Scientist: The target is a bacterial glyoxalase-like domain protein: MNNKYRYHHLGIPTTIPVDGEKYLPDYKIYHCGYEDSEFGIEWMRYESDCKLPEIVKTIPHVAFEVDNIFDAIKGRKVIIEPNSPSDGVIVAFIEENGAPIELIQTKK

The starting antibody Fv, numbered sequentially along its heavy (H:) and light (L:) chains, is: VH: QVQLVQSGAEVKKPGSSVKVSCKASGYNFESGAISWVRQAPGQGLEWIGGIFPDFDLPNYNAKFQGRVTITVDKSTTTAYMELSSLRSEDTAVYFCARNAISYFRPELDVWGQGTTVTVSS VL: DIQMTQSPSSLSASVGDRVTITCKASQSINAFLAWYQQKPGKAPKFLIYAADSRASGVPDRFSGSGSGTDFTLTISSLQPEDFATYFCQQTVQLPLTFGQGTKLEIK

The predicted pose of the binder on its target:
């Protein structure tokens, strides 16, 4: 389990602007914090026209690095299929016990 | 400008294989993914599979179980789709297309011109 | 697999007409729907993503709407170059699946 899923961050949705948030225009998301957070806590604020699924925008997600994203989603309830939002990164979202889990494959 | 240029038409016998190439230019080939889609004569579109070039990581439609191999050559910015054990119903135009780099959605924003593959006895 | 069903399968219209093409998903796909235009002998051309957003260079007479299972492509005033076959595609789940197409013909 632990070697398969390496903790990356906890993403927490908010509707309230957070000091020091940065805008990701391609995602229509404001975010703050996980690179500077000892425990990898990221605050996320979504614009009204953000097209992500509602579960992702309203429920906190835990993100894990994985070695092969297609193996990691096999047999899972997939919310967002694997895609590459930036160079060197593939991401997907699954649902576990009613919450979103982000899976991240990075180029090693 | 972004372009995908495919190899020429192929005529094949049943039971043989075909390998179609797709040369990408005008963007960072390692961004996003390349998909392969086919269209039989007078029919709709069918997704065969795709690949994330930076990761050399293919994924296939289960319908093509064990018959398709999708690969990339990053040095020539070229993707390949090889379909084996060809049947007459594999006669189609085969397209490569780039998956759009957009928020968590694999839309196909740039298409190759298509490669006609004819499988006949 | 998610099945995508388009209506109508074909339609005839005149230049200047307003036309509407519908697409229905067999289960909710939220707003993860694309539209493509294809002319005979050509590759599909990307028109709409995220159900309602026009791709770069697409004229504003093309608009999309819908979420969940029911989606619509509207062309507000047909031009001669708009006579083509139109496909919807769900982009939420692998395998990616397309509607069967709607052929738009000149009357």
């Amino acid at each position: 389990m632990n070697n398969k899923y390496r903790y990356h961050h906890l993403g927490i949705p908010t509707t309230i602007p957070v000091d020091g948030e940065k805008y990701l225009p391609d995602y229509k998301i404001y975010h703050c914090g996980y690179e500077d957070s000892e425990f990898g806590i990221e605050w996320m604020r979504y614009e009204s026209d953000c097209k992500l699924p509602e579960i992702v925008k309203t429920i906190p997600h835990v993100a894990f690095e994985v070695d092969n994203i297609f193996d990691a989603i096999k047999g899972r309830k997939v919310i967002i299929e694997p895609n590459s939002p930036s160079d060197g990164v593939i991401v997907a979202f699954i649902e576990e016990n009613g919450a979103p889990i982000e899976l991240i494959q990075t180029k090693k | 400008q972004v372009q995908l240029v495919q190899s020429g038409a192929e005529v094949k016998k049943p039971g043989s294989s075909v390998k179609v190439s797709c040369k990408a230019s005008g963007y960072n080939f390692e961004s996003g993914a390349i998909s392969w889609v086919r269209q039989a004569p007078g029919q709709g579109l069918e997704w065969i599979g795709g690949i994330f070039p930076d990761f050399d990581l293919p994924n296939y439609n289960a319908k093509f179980q064990g018959r398709v191999t999708i690969t990339v050559d990053k040095s020539t910015t070229t993707a390949y789709m090889e379909l084996s054990s060809l049947r007459s119903e594999d006669t189609a135009v085969y397209f490569c297309a780039r998956n759009a780099i957009s928020y968590f959605r694999p839309e196909l924003d740039v298409w190759g011109q298509g490669t006609t593959v004819t499988v006949s006895s | 697999d998610i099945q995508m069903t388009q209506s109508p399968s074909s339609l005839s219209a005149s230049v200047g007409d307003r036309v509407t093409i519908t697409c229905k998903a067999s289960q909710s796909i939220n707003a993860f729907l694309a539209w493509y235009q294809q002319k005979p002998g050509k590759a599909p051309k990307f028109l709409i993503y995220a159900a309602d957003s026009r791709a770069s260079g697409v004229p504003d007479r093309f608009s999309g709407s819908g979420s969940g299972t029911d989606f619509t492509l509207t062309i507000s005033s047909l031009q001669p170059e708009d006579f083509a076959t139109y496909f919807c595609q769900q982009t939420v789940q692998l395998p990616l699946t397309f509607g069967q197409g709607t052929k738009l013909e000149i009357k």

Colleague: All the structures and outcomes here are computed predictions, not measurements.

Scientist: L:Phe32, in CDR-L1, rests against the target's Pro53. What does L:F32H do?

Colleague: Computed binding goes down, so the start remains the working design. The variant can't be placed reliably on the target, but a smaller, more polar histidine is probably a poorer partner for the nonpolar proline ring.

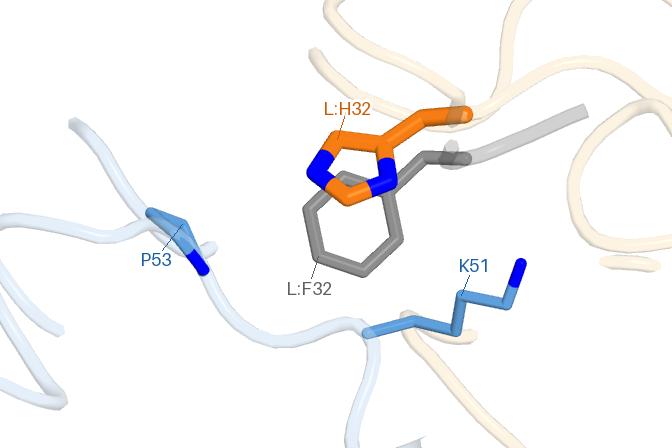
L:F32H near target Lys51 and Pro53, with the old side chain gray, the new one orange and target residues blue. Dashes in these pictures mark polar contacts in a single prediction; the description keeps to bonds found in a majority of the models.

Scientist: In CDR-H2, H:Asn59 lies against target Phe70. How does H:N59M fare?

Colleague: Computed binding holds about level, and asparagine stays. Methionine meets the same Phe70, so a greasier side chain seems to add little here.

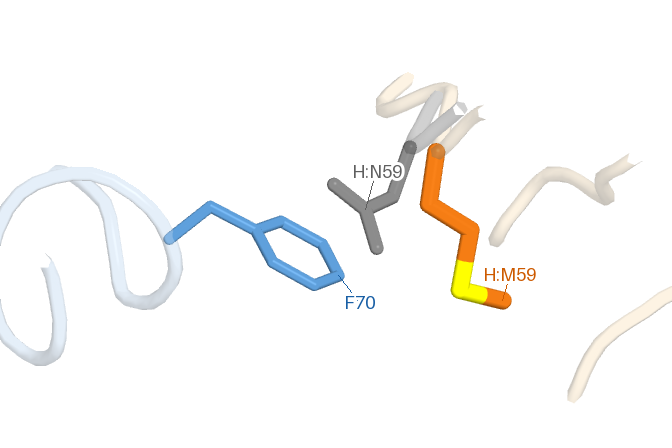
H:N59M beside target Phe70.

Scientist: H:Phe104, in CDR-H3, sits among the target's Leu52, Ile80 and Phe93. What about H:F104V?

Colleague: That swap is predicted to destabilize the complex and is dropped. Its contacts are uncertain, but valine, though hydrophobic, is probably too short to fill the space between those residues.

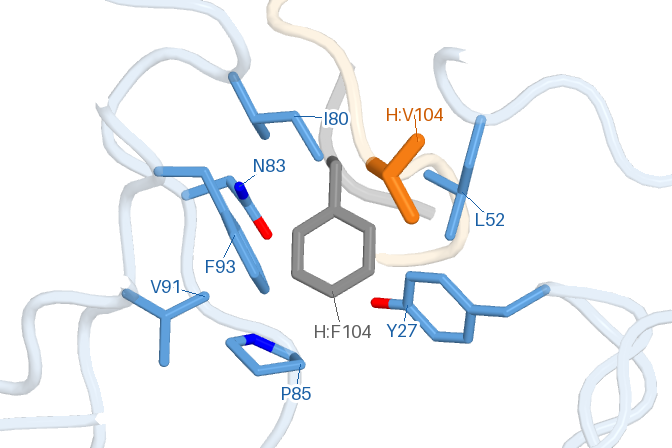
H:F104V with target residues including Leu52, Ile80 and Phe93.

Scientist: H:Phe55 of CDR-H2 lies across two target stretches, Gly88 to Ile90 and Gln105 to Lys107. What happens with H:F55Q?

Colleague: Computed binding falls, so phenylalanine stays. No dependable bound structure emerges. A flexible amide likely can't replace a broad, flat ring spanning both stretches.

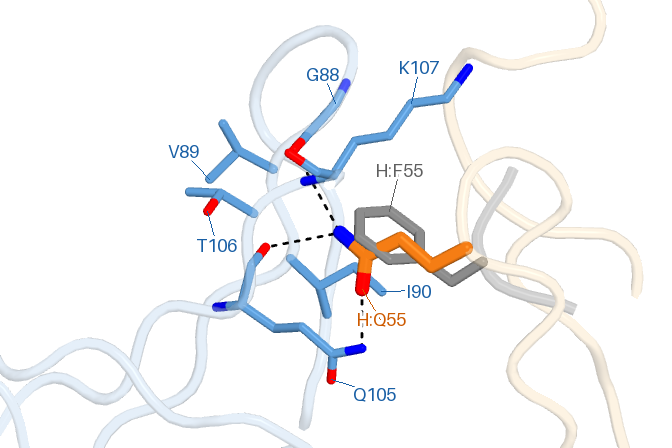
H:F55Q with target Gly88 to Ile90 and Gln105 to Lys107.

Scientist: H:Y103F removes the hydroxyl from a CDR-H3 tyrosine that touches target Tyr27. Does it matter?

Colleague: Predicted stability hardly changes, and the swap isn't kept. The phenylalanine contacts target Tyr27 and Pro85, and its backbone hydrogen-bonds to Tyr27. Contacts also appear elsewhere, including a hydrogen bond from H:Ser102 to Tyr27, without a net benefit. The hydroxyl looks dispensable.

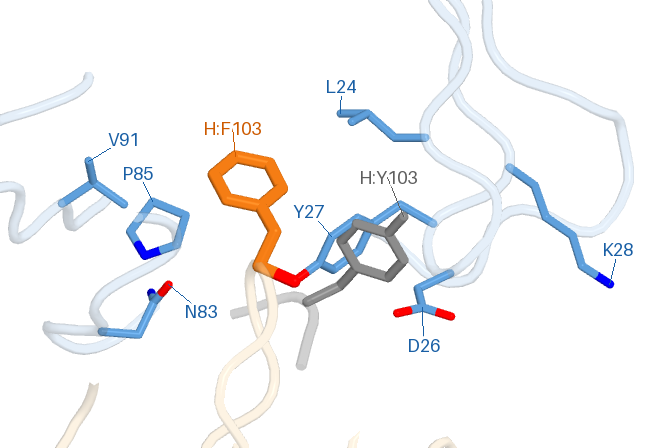
H:Y103F with target residues including Leu24, Tyr27, Pro85 and Val91.

Scientist: H:Phe52, in CDR-H2, nestles against the target's Phe70, Pro82, Asn83, Ser84 and Ile90. What follows from H:F52S?

Colleague: Computed binding goes down sharply, and the working design stands. How this variant would sit is unclear, but tiny serine presumably leaves a gap where the ring joined several parts of the target surface.

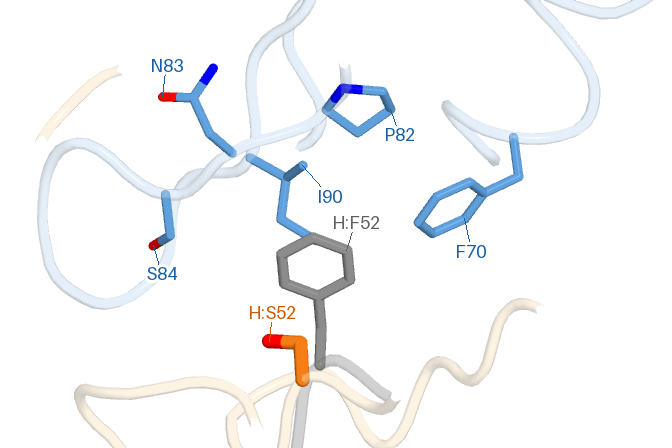
H:F52S amid target Phe70, Pro82, Asn83, Ser84 and Ile90.

Scientist: In the same loop, H:Leu57 leans on target Phe70. And H:L57D?

Colleague: It is predicted to destabilize the complex, so leucine remains. There is no trustworthy geometry to inspect. Putting a carboxylate against an aromatic ring probably costs it water contacts and offers little in return.

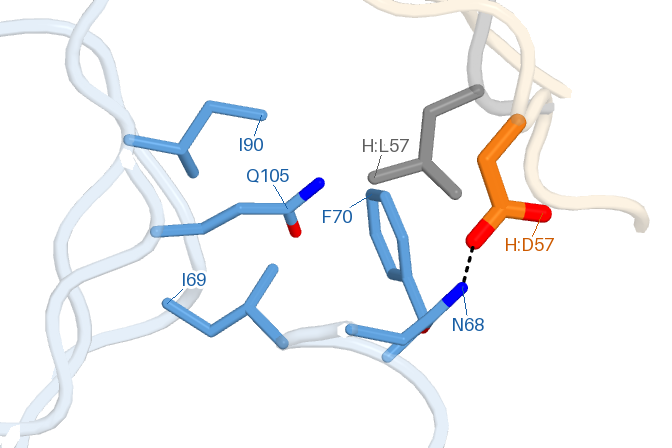
H:L57D near target residues including Ile69, Phe70 and Ile90.

Scientist: H:Ser31, in CDR-H1, hydrogen-bonds to target Asp87. What does H:S31R give?

Colleague: Much the same computed binding, so serine is retained. Arginine forms a salt bridge with Asp87 and lies against both it and target Ser86. The cost of desolvating and ordering a long side chain may cancel the attraction.

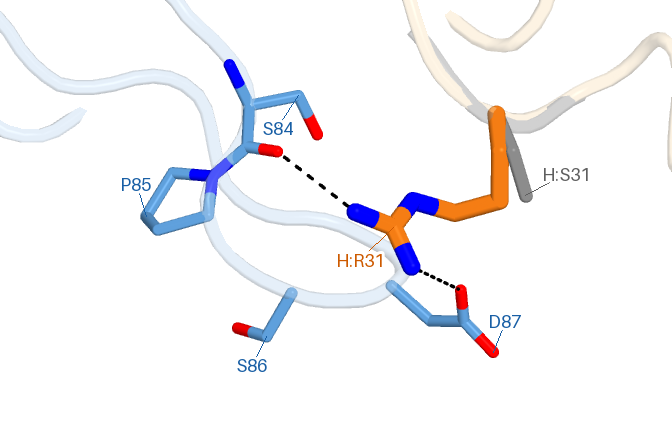
H:S31R beside the target loop from Ser84 to Asp87.

Scientist: H:Pro106, in CDR-H3, has no consistent contact with the target. How does H:P106N come out?

Colleague: It is predicted to stabilize the complex greatly, and it joins the working design. Asparagine hydrogen-bonds to the backbone of target Pro82, while L:Ala31 gains contact with target Lys51. The amide supplies a donor that proline lacks, which likely helps, and removing proline's constraint may also let the loop settle.

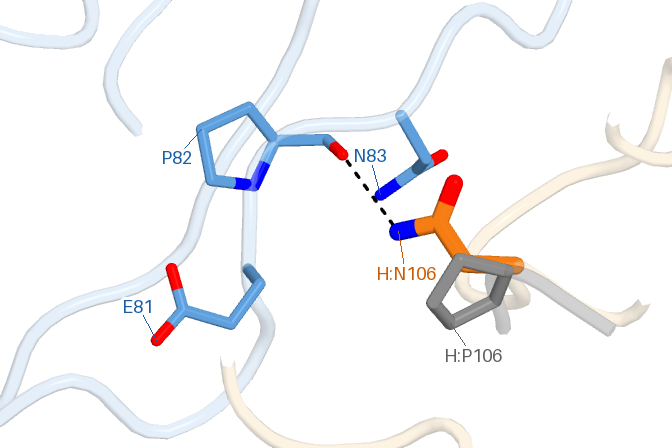
H:P106N with target Glu81, Pro82 and Asn83.

Scientist: In that design, H:Phe55 still covers target Gly88 to Ile90 and Gln105 to Lys107. What about H:F55Y?

Colleague: Computed binding goes down, and the swap is set aside. Tyrosine hydrogen-bonds to the target backbone at Gly88, Gln105 and Lys107, but contact with Val89 disappears, as does the bond from H:Asp54 to the Gly88 backbone. Accommodating the hydroxyl may disturb a close fit by more than the new bonds repay.

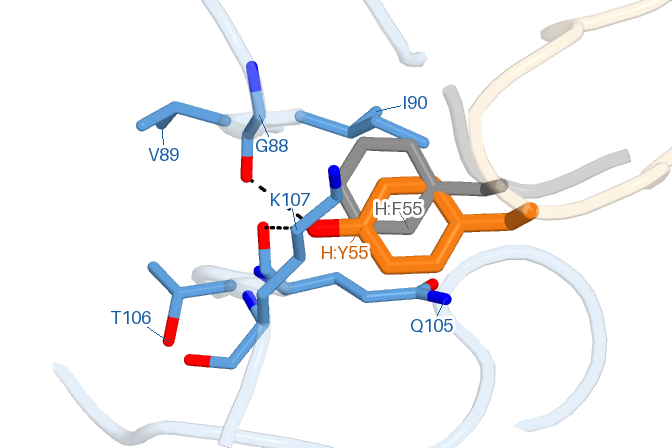
H:F55Y with target residues including Gly88, Val89, Gln105 and Lys107.

Scientist: H:Phe104 touches target Leu52, Ile80 and Phe93, and its backbone now bonds to Asn83. What does H:F104W do?

Colleague: The complex is predicted to be about as stable as before, so phenylalanine stays. Tryptophan keeps those contacts and also reaches target Ile29. Taken with valine, this suggests that the patch needs a large hydrophobic group and that phenylalanine is already big enough.

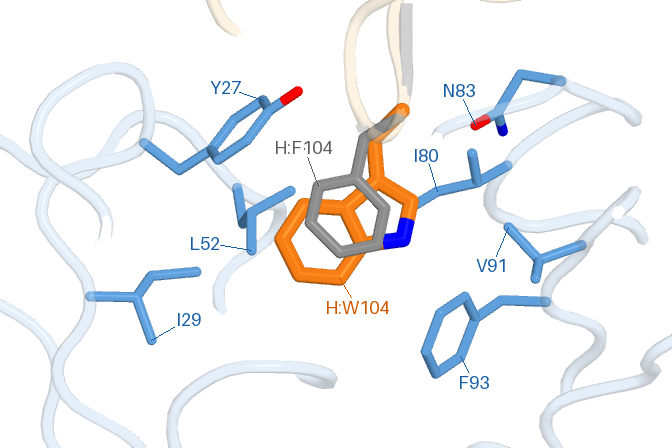
H:F104W among target residues including Ile29, Leu52, Ile80 and Phe93.

Scientist: H:Pro58, in CDR-H2, only grazes target Phe70. How does H:P58F fare?

Colleague: Computed binding drops, and proline is kept. The new ring also just skims Phe70. Elsewhere, H:Ser102 gains a backbone hydrogen bond with target Ser84, and L:Leu94 meets Phe70. These contacts don't explain the loss; perhaps proline helps hold the loop's shape.

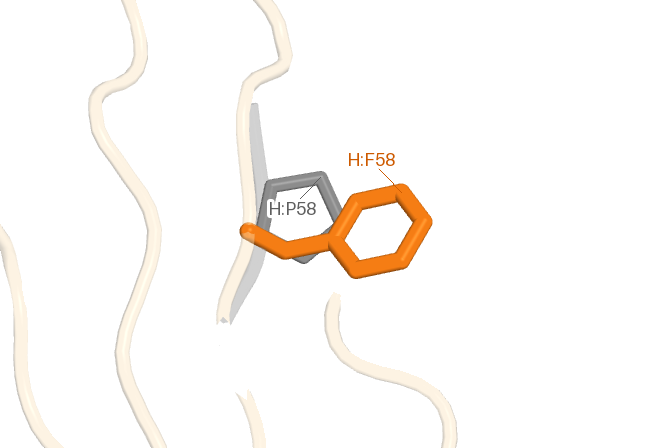
H:P58F, with no target residue near enough to be drawn.

Scientist: What does H:F55Q do with H:Asn106 present, again replacing the ring over target Gly88 to Ile90 and Gln105 to Lys107?

Colleague: Here too it is predicted to destabilize the complex and is discarded. Glutamine bonds to the Gly88 backbone, but its packing shrinks to Ile90 and Gln105. Hydrogen bonds from H:Asp54 to target Gly88 and from L:Leu94 to target Glu81 are lost. As with tyrosine, polar bonds seem a poor substitute for phenylalanine's fit.

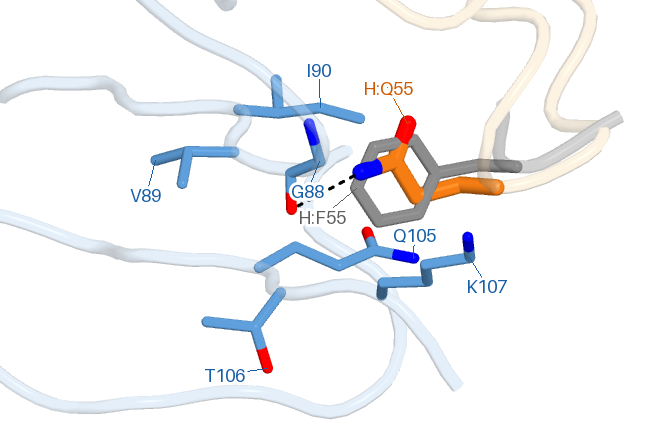
H:F55Q with target residues including Gly88, Ile90 and Gln105.

Scientist: L:Val92, in CDR-L3, lightly brushes target Ile79 and Glu81. What happens with L:V92F?

Colleague: Computed binding goes up by a large margin, and the swap is carried forward. The ring itself still makes only glancing contact, so its own contacts don't explain the gain. Elsewhere, H:Ile101 meets target Pro85, H:Ser102 bonds to target Asp26, and H:Ser31 shifts its bond to the backbone of target Asp87. Bonds from H:Asn28 to Asp87 and from H:Tyr103 to target Tyr27 vanish. The added bulk may act indirectly, adjusting how the loops sit.

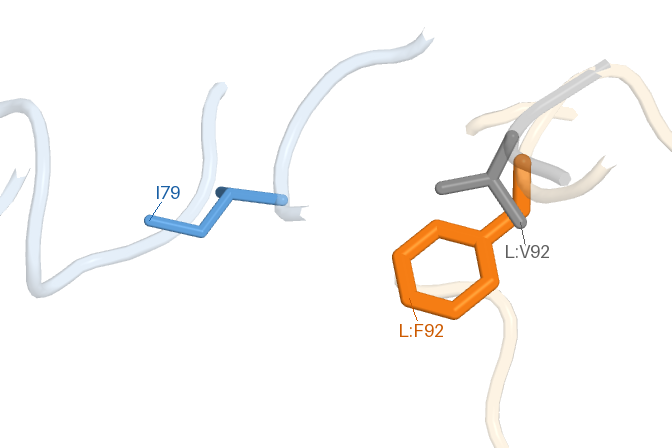
L:V92F near target Ile79.

Scientist: L:Leu96, also in CDR-L3, makes no lasting target contact. And L:L96F?

Colleague: This is predicted to stabilize the complex, so it enters the working design alongside H:P106N and L:V92F. Phenylalanine lies against target Glu81, probably because the larger side chain spans a gap that leucine can't.

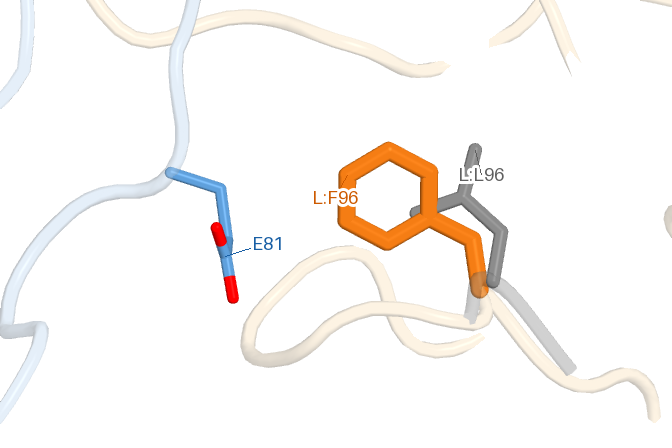
L:L96F beside target Glu81.

Scientist: H:Tyr103 now rests on target Leu24, Pro85 and Val91. What does H:Y103F do in this setting?

Colleague: Computed binding is essentially unchanged, and tyrosine stays. Phenylalanine holds on to Leu24 and Pro85 but loses Val91. In both settings, the hydroxyl appears to contribute little.

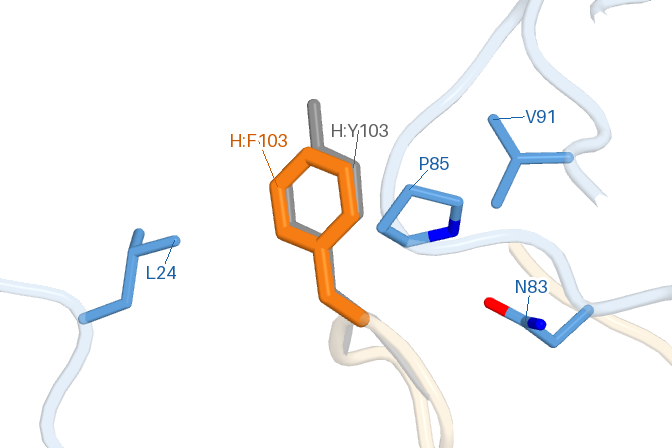
H:Y103F with target Leu24, Asn83, Pro85 and Val91.

Scientist: L:Asp52, in CDR-L2, forms a salt bridge with target Lys51. What about L:D52Q?

Colleague: Predicted stability stays about where it is, so aspartate remains. Glutamine touches Lys51 without the charge pairing, and H:Tyr103 loses contact with target Leu24. The salt bridge may be worth little because water competes for both charges.

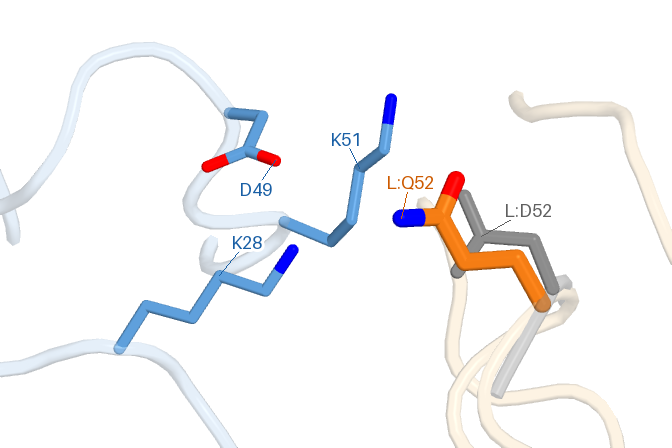
L:D52Q near target Lys28, Asp49 and Lys51.

Scientist: Which design is best overall?

Colleague: H:P106N+L:V92F+L:L96F, whose computed binding is far above the start's and whose interface is confidently predicted. Its sequence is: VH: QVQLVQSGAEVKKPGSSVKVSCKASGYNFESGAISWVRQAPGQGLEWIGGIFPDFDLPNYNAKFQGRVTITVDKSTTTAYMELSSLRSEDTAVYFCARNAISYFRNELDVWGQGTTVTVSS VL: DIQMTQSPSSLSASVGDRVTITCKASQSINAFLAWYQQKPGKAPKFLIYAADSRASGVPDRFSGSGSGTDFTLTISSLQPEDFATYFCQQTFQLPFTFGQGTKLEIK

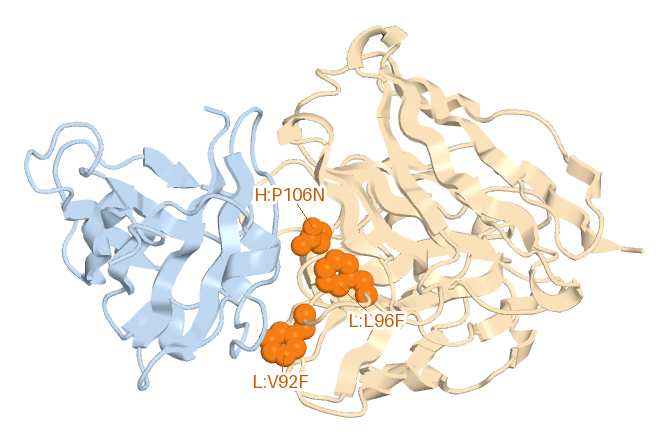
The whole final complex, with the target pale blue, the binder pale orange and side chains that differ from the start as orange spheres.

Scientist: So what does this target want from a binder?

Colleague: The predictions favor an aromatic, largely nonpolar core. H:Phe52 sits against target Phe70, Pro82 and Ile90, and H:Phe55 spans Ile90 and Gln105, where even tyrosine does worse. Position H:104 wants a large ring, phenylalanine or tryptophan, against target Leu52, Ile80 and Phe93. H:Leu57 on target Phe70 and L:Phe32 on target Pro53 support that core.

Around it, they favor asparagine at H:106 to bond with the target's Pro82 backbone, phenylalanine at L:96 to reach target Glu81, and phenylalanine at L:92, probably for an indirect reason. Positions H:31, H:59, H:103 and L:52 tolerate the swaps tried, and neither adding a salt bridge to target Asp87 nor removing the one to Lys51 moves computed binding much. The changes to avoid are shrinking the core side chains, making them polar or charged, and replacing H:Pro58 with a bulky ring.